# A nanobody against Halanaerobium SecB

The target was the protein translocase subunit SecB from Halanaerobium.

Target: MKNDITSNFYFDNYIIKKIDLDFNQNFESKDPVNLEFDLDINTSIDQQEHTGWTRLDILIWDEAEKNNYPFTLSMQILGFFSADEDMKADDFLTMCKYNGASILFPFLRSAVADVTKSANITPLTLPLINVKKFIDDKSQ

Starting nanobody, numbered sequentially: QVQLVESGGALVQPGGSLRLSCAASGFTFRPFIVRWYRQAPGKEREWVAGMRAFSDSASYEDSVKGRFTISRDDARNTVYLQMNSLKPEDTAVYYCNVFDDNNYWGQGTQVTVSS

Every structure and binding outcome here was predicted by computation, and none was measured.

## The binding loops and the target's strands

Round 1 tried I33→P + F54→A + S59→R in the binder, and predicted binding was stronger. In CDR1, P33 kept isoleucine's contact with the target's F80 but let go of T51. In CDR2, F54 had covered target N13, Y14, I15 and F80, whereas the small A54 met only D12. S59 had grazed target E49, while the long, positive R59 lay against it and formed a salt bridge with E85. That charge pairing may have helped, though the swaps were not tested separately. This design became the current lead.

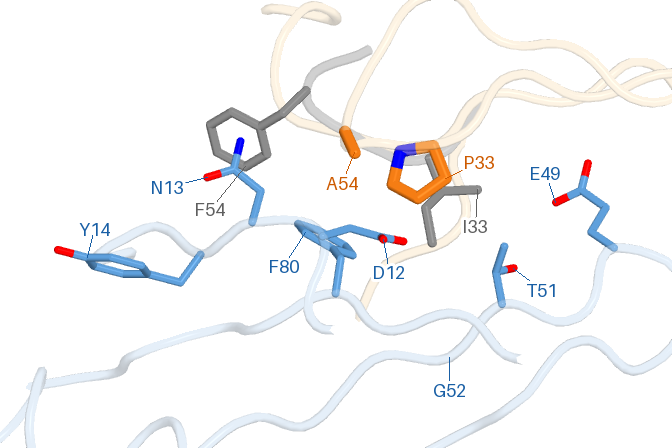
F54→A and I33→P near target D12, N13 and F80, with old side chains in gray, new ones in orange and target residues in blue. The close-ups each come from a single predicted structure, whose polar contacts are dashed; only those that persist from model to model count as bonds in the text.

The calculation strongly disfavored round 2, P33→G + R59→S + D101→E. No reliable bound arrangement emerged. The swaps removed the proline that rested on target F80 and the arginine that paired with E85. They also lengthened the CDR3 acid that had bridged to target K17 and R55. Any of these could have contributed, and the lead stayed.

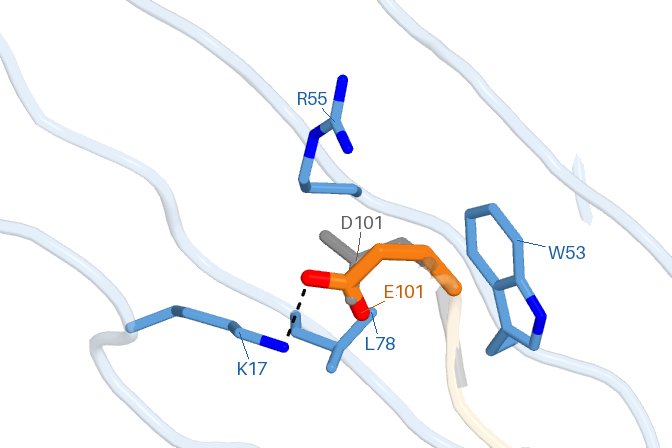
D101→E with target K17, W53, R55 and L78.

In round 3, F99→Y left predicted binding about the same. The CDR3 phenylalanine had lain along target S44 to D46, G52 and W53. Tyrosine kept much of that packing and added hydrogen bonds to S44 and the backbone of I45 and D46. Elsewhere, binder R35, Y37 and R59 gained polar contacts, but R59 lost its bridge to target E85. New hydrogen bonds replace bonds to water, which may explain why they brought no net gain. F99 was retained.

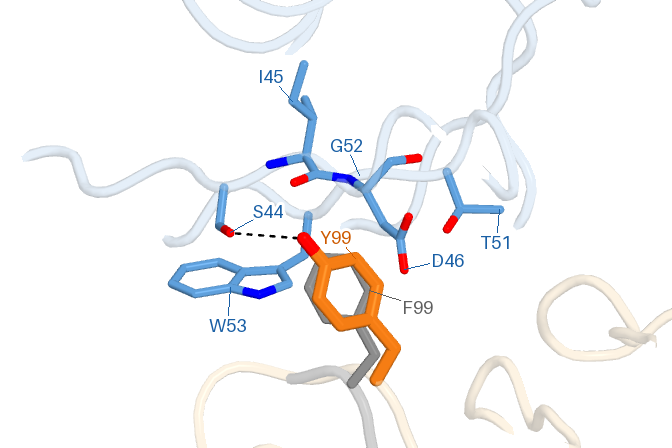
F99→Y beside target S44, I45, D46 and W53.

Round 4, P33→S + R52→L, also made little difference to predicted binding. Serine gave up the contact with target F80. In CDR2, leucine barely reached target T51 and S82, where arginine had touched T51 and hydrogen-bonded to the E49 backbone. Binder R59 again lost its E85 bridge, while R35, Y37 and W47 gained polar contacts that may have compensated. Neither swap was kept.

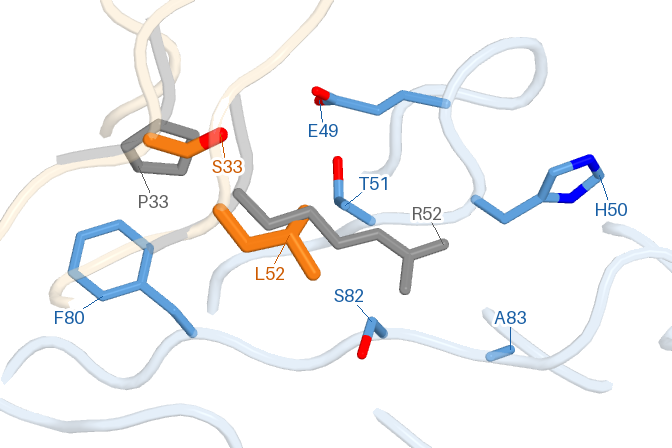
R52→L and P33→S near target E49, T51, F80 and S82.

## CDR1 and the target's N13 and I15

With F32→Y + V34→R in round 5, predicted binding became stronger. In the lead, F32 had touched only target F80, but Y32 reached I15 too, a good match between an aromatic ring and two hydrophobic side chains. Binder position 34 only brushed target E49, before and after. Hydrogen bonds also appeared from the binder's P31 backbone to target N13 and from framework Y37 to target D46. Credit could not be divided between the swaps, and both entered the lead.

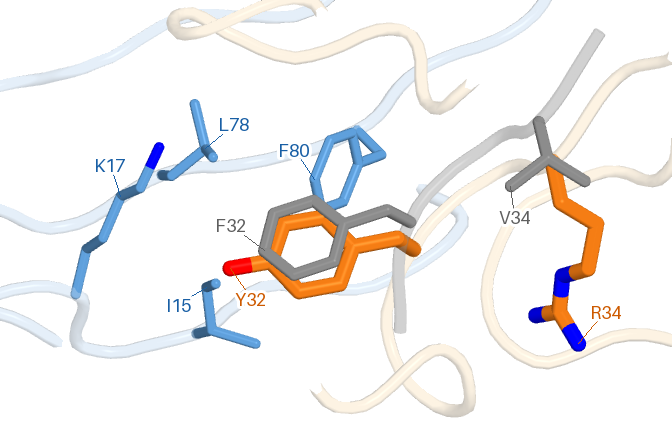
F32→Y and V34→R with target I15, K17 and F80.

The calculation favored round 6, the single swap P31→N. Asparagine kept the backbone hydrogen bond to target N13 but lost proline's contact with I15 in this model, while binder R59 settled against target H50. These contacts did not clearly explain the gain, although removing proline's ring may have let the loop sit more comfortably. N31 was carried forward.

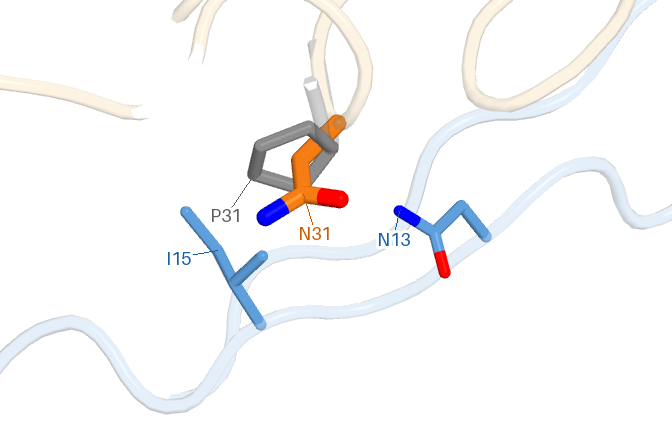
P31→N beside target N13 and I15.

## The target's charged residues and W53

Round 7 combined R35→L + A53→I + R59→G, and predicted binding was far weaker, with no dependable model of the complex. In the lead, CDR1's R35 had bridged to target D46 and E49, and R59 to E85. Neither leucine nor glycine could pair with those acids. Isoleucine also added bulk where CDR2's A53 had sat against target F80. Lost charge pairing was a plausible cause, but crowding was possible too. The lead stood.

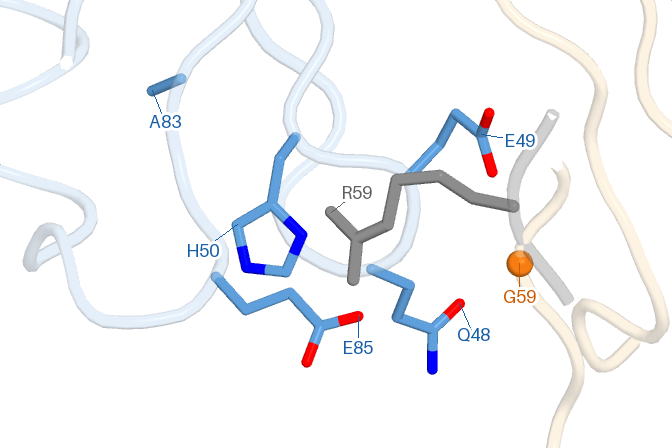
R59→G near target E49, H50 and E85.

F99→M, alone in round 8, gave weaker predicted binding. Methionine kept contact with target I45 and W53 but moved from S44 and D46 toward T51 and G52. Next door, binder D100 lost its backbone hydrogen bond to target W53. With this version of CDR3, the flat ring apparently fitted better than the flexible chain, so F99 stayed.

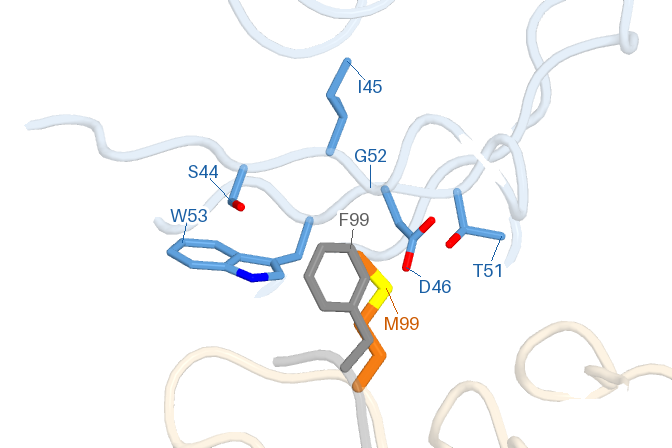
F99→M among target I45, D46, T51 and W53.

Round 9, A54→P + F99→N + D101→T, was heavily disfavored by the calculation and discarded. The binder could not be placed with confidence. Proline constrained the backbone where A54 had touched target N13, asparagine replaced a large nonpolar contact with W53, and threonine removed the charge facing K17 and R55. Their separate effects remained unknown.

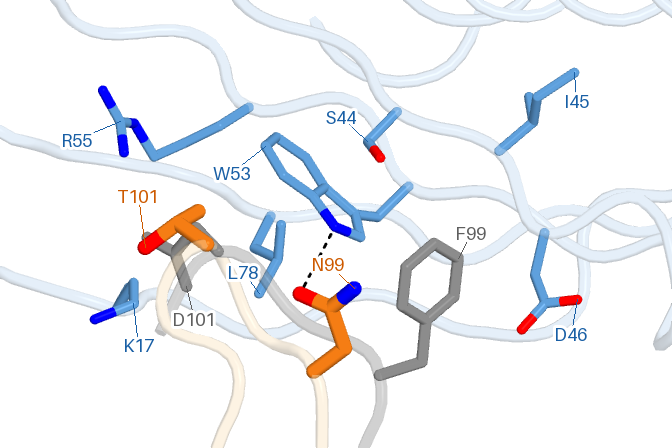
D101→T and F99→N near target K17, D46, W53 and R55.

Predicted binding was much weaker for Y32→N + R35→F + D101→G in round 10. This variant also lacked a trustworthy pose and was dropped. It removed the ring covering target I15 and F80, the positive charge facing D46 and E49, and the negative charge facing K17 and R55. As in round 7, losing binder R35 accompanied a large setback without being isolated as its cause.

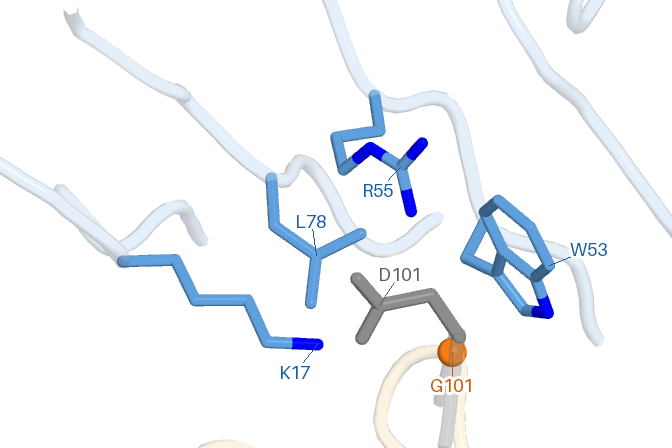
D101→G with target K17, W53 and R55.

Round 11 made just R34→T, which the calculation disfavored. Both side chains had only marginal contact with target E49, so the contacts offered no explanation. An indirect effect on CDR1's shape or the binder's overall charge was possible. R34 was kept.

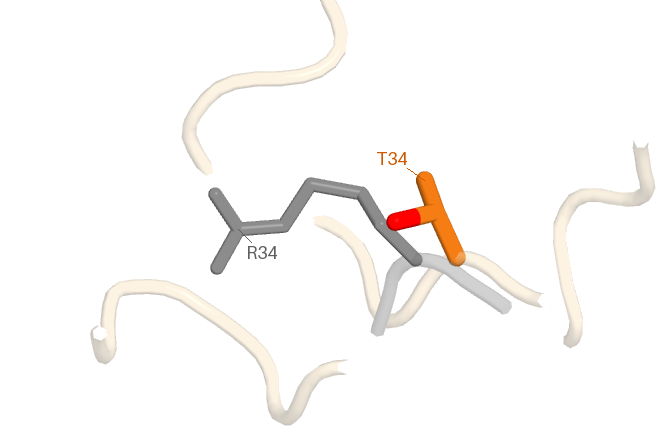
R34→T, with no target residue close enough to be drawn.

In round 12, P33→F + R52→H + R59→S weakened predicted binding. F33 spread beyond target F80 onto D12, T51 and G52. However, H52 touched only T51, where R52 had by now rested on D12 and hydrogen-bonded to S82. S59 lost arginine's contacts with target H50, E85 and the E49 backbone. Wider packing at one position evidently did not rescue the combination, and the lead was unchanged.

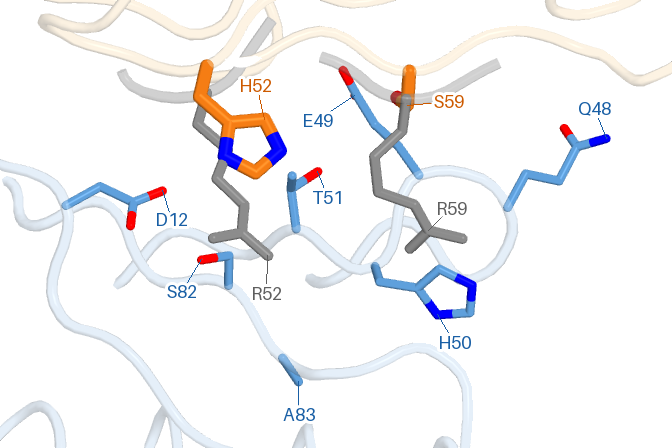
R52→H and R59→S near target D12, E49, H50 and S82.

## CDR3 and the surface around the target's K17

Predicted binding held roughly level with D101→P in round 13. Proline gave up the salt bridges to target K17 and R55 and instead nestled against W53 and L78. Binder Y32 gained a hydrogen bond to target K17, while D100 lost its backbone bond to W53. The two salt bridges were thus replaceable, perhaps because nonpolar contact made up for them. The lead kept D101.

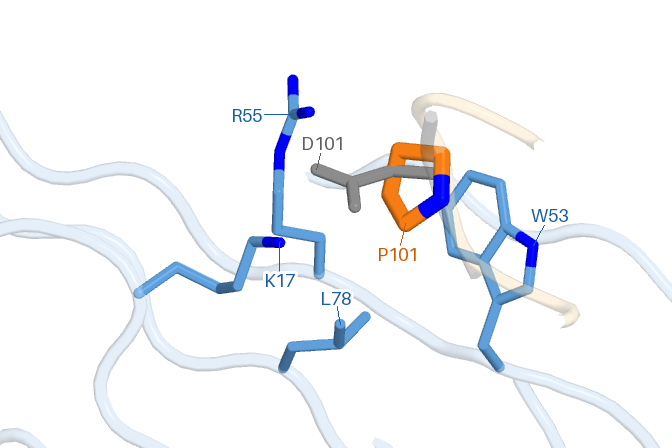
D101→P among target K17, W53, R55 and L78.

Round 14 brought Y32→W + A53→I + D100→L, and predicted binding weakened sharply, leaving no credible pose. Two swaps enlarged side chains that already touched target F80, which could have caused crowding. The third removed the acid paired with target K17. A53→I had also featured in round 7, making it suspect, though again it had company. None was adopted.

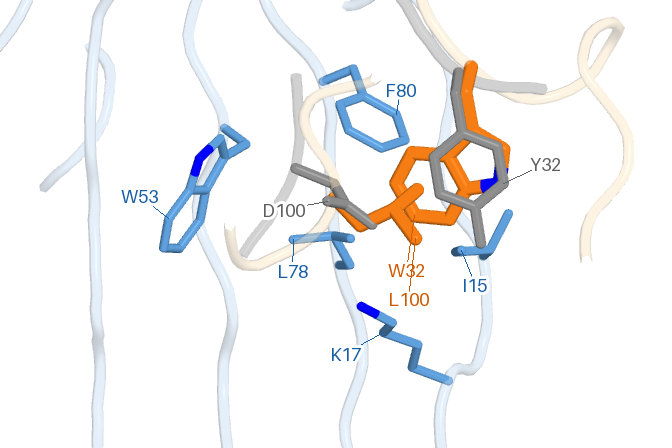
Y32→W and D100→L near target I15, K17 and F80, with the variant laid onto the earlier design's pose.

For N102→D in round 15, the calculation showed no clear preference. This CDR3 position went from skimming target K17 to forming a salt bridge with it. Binder D100 and D101 already paired with that lysine in the lead, so another acid probably had little to add. N102 remained.

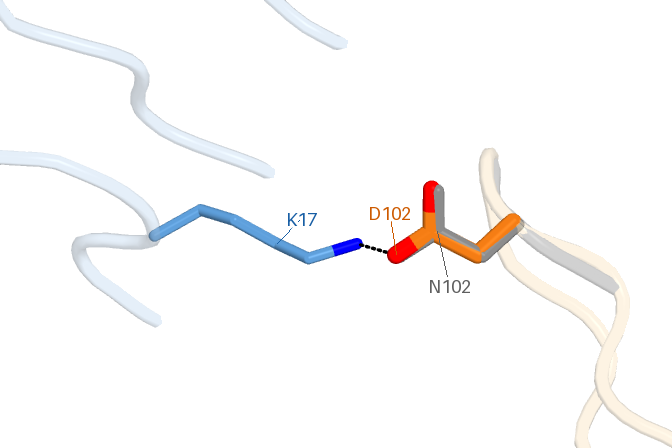
N102→D beside target K17.

Round 16 joined A58→T + F99→M + D101→P, and predicted binding was stronger. Position 58 in CDR2 had no consistent target contact as either residue. M99 left target S44 to D46 and lay across T51, G52, W53 and F80, while P101 traded its predecessor's salt bridges for nonpolar contact with W53 and L78. Binder Y32 gained its bond to target K17, and D100 lost contact with F80 and its backbone bond to W53.

Alone, M99 had been disfavored and P101 neutral. Proline may have reshaped CDR3 in a way that suited methionine, although a contribution from T58 could not be excluded. All three entered the lead.

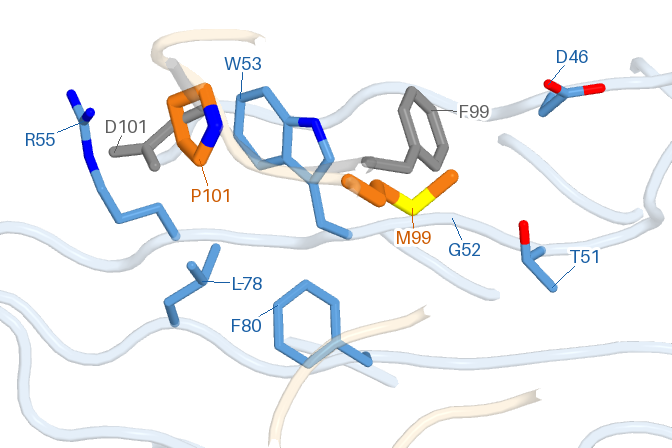
F99→M and D101→P against target T51, W53, L78 and F80.

The calculation strongly disfavored R59→S + M99→N + P101→I in round 17. No convincing complex was modelled. Serine shortened the side chain that had reached target E49 and H50, asparagine put a polar group in place of methionine's contact with W53 and F80, and isoleucine removed proline's backbone constraint. The loss could not be assigned to one swap, and the lead stayed.

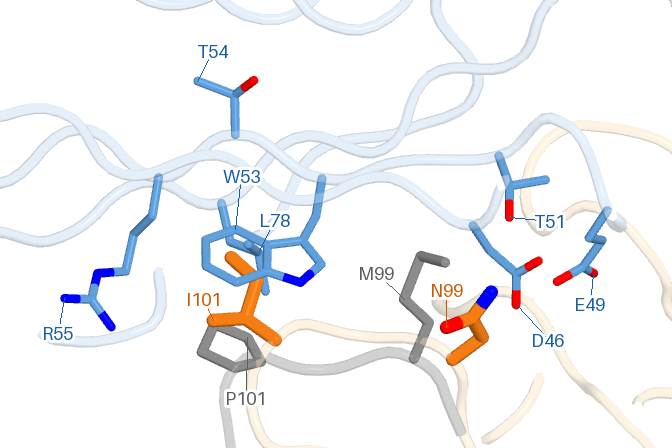
M99→N and P101→I near target T51, W53 and L78, with the variant laid onto the earlier design's pose.

## The interface as a whole

The best design came from round 16, with a confidently modelled interface and far stronger predicted binding than the start. It carried P31→N + F32→Y + I33→P + V34→R + F54→A + A58→T + S59→R + F99→M + D101→P.

Final nanobody: QVQLVESGGALVQPGGSLRLSCAASGFTFRNYPRRWYRQAPGKEREWVAGMRAASDSTRYEDSVKGRFTISRDDARNTVYLQMNSLKPEDTAVYYCNVMDPNNYWGQGTQVTVSS

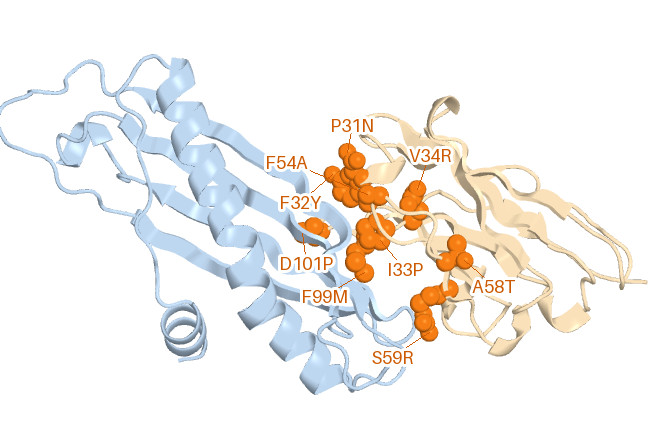
The final complex, with the target in pale blue, the binder in pale orange and side chains that differ from the start as orange spheres.

The predictions favored covering the target's I15, F80, W53 and L78 with nonpolar surface. Binder Y32, P33 and a small A53 met F80, with Y32 also reaching I15 and K17. M99 and P101 covered W53 and its neighbors, but methionine was favored only together with P101 and T58. With D101 present, an aromatic residue at 99 did better.

Around that patch, the favored design placed binder R35 against the target's acidic D46 and E49, Y37 against D46, R59 against E49 and H50, and D100 against K17. Framework W47 rested on target Q48 and E49. The calculation also preferred N31 to proline and R34 to threonine, for reasons the contacts left unclear.

The predictions argued against combinations that removed binder R35 or R59, enlarged A53, or put asparagine at 99, although none of those swaps was tested alone. Extra polar contacts from Y99 or D102 brought no predicted benefit. What the calculation favored was a well-fitted hydrophobic center bordered by a few complementary charges.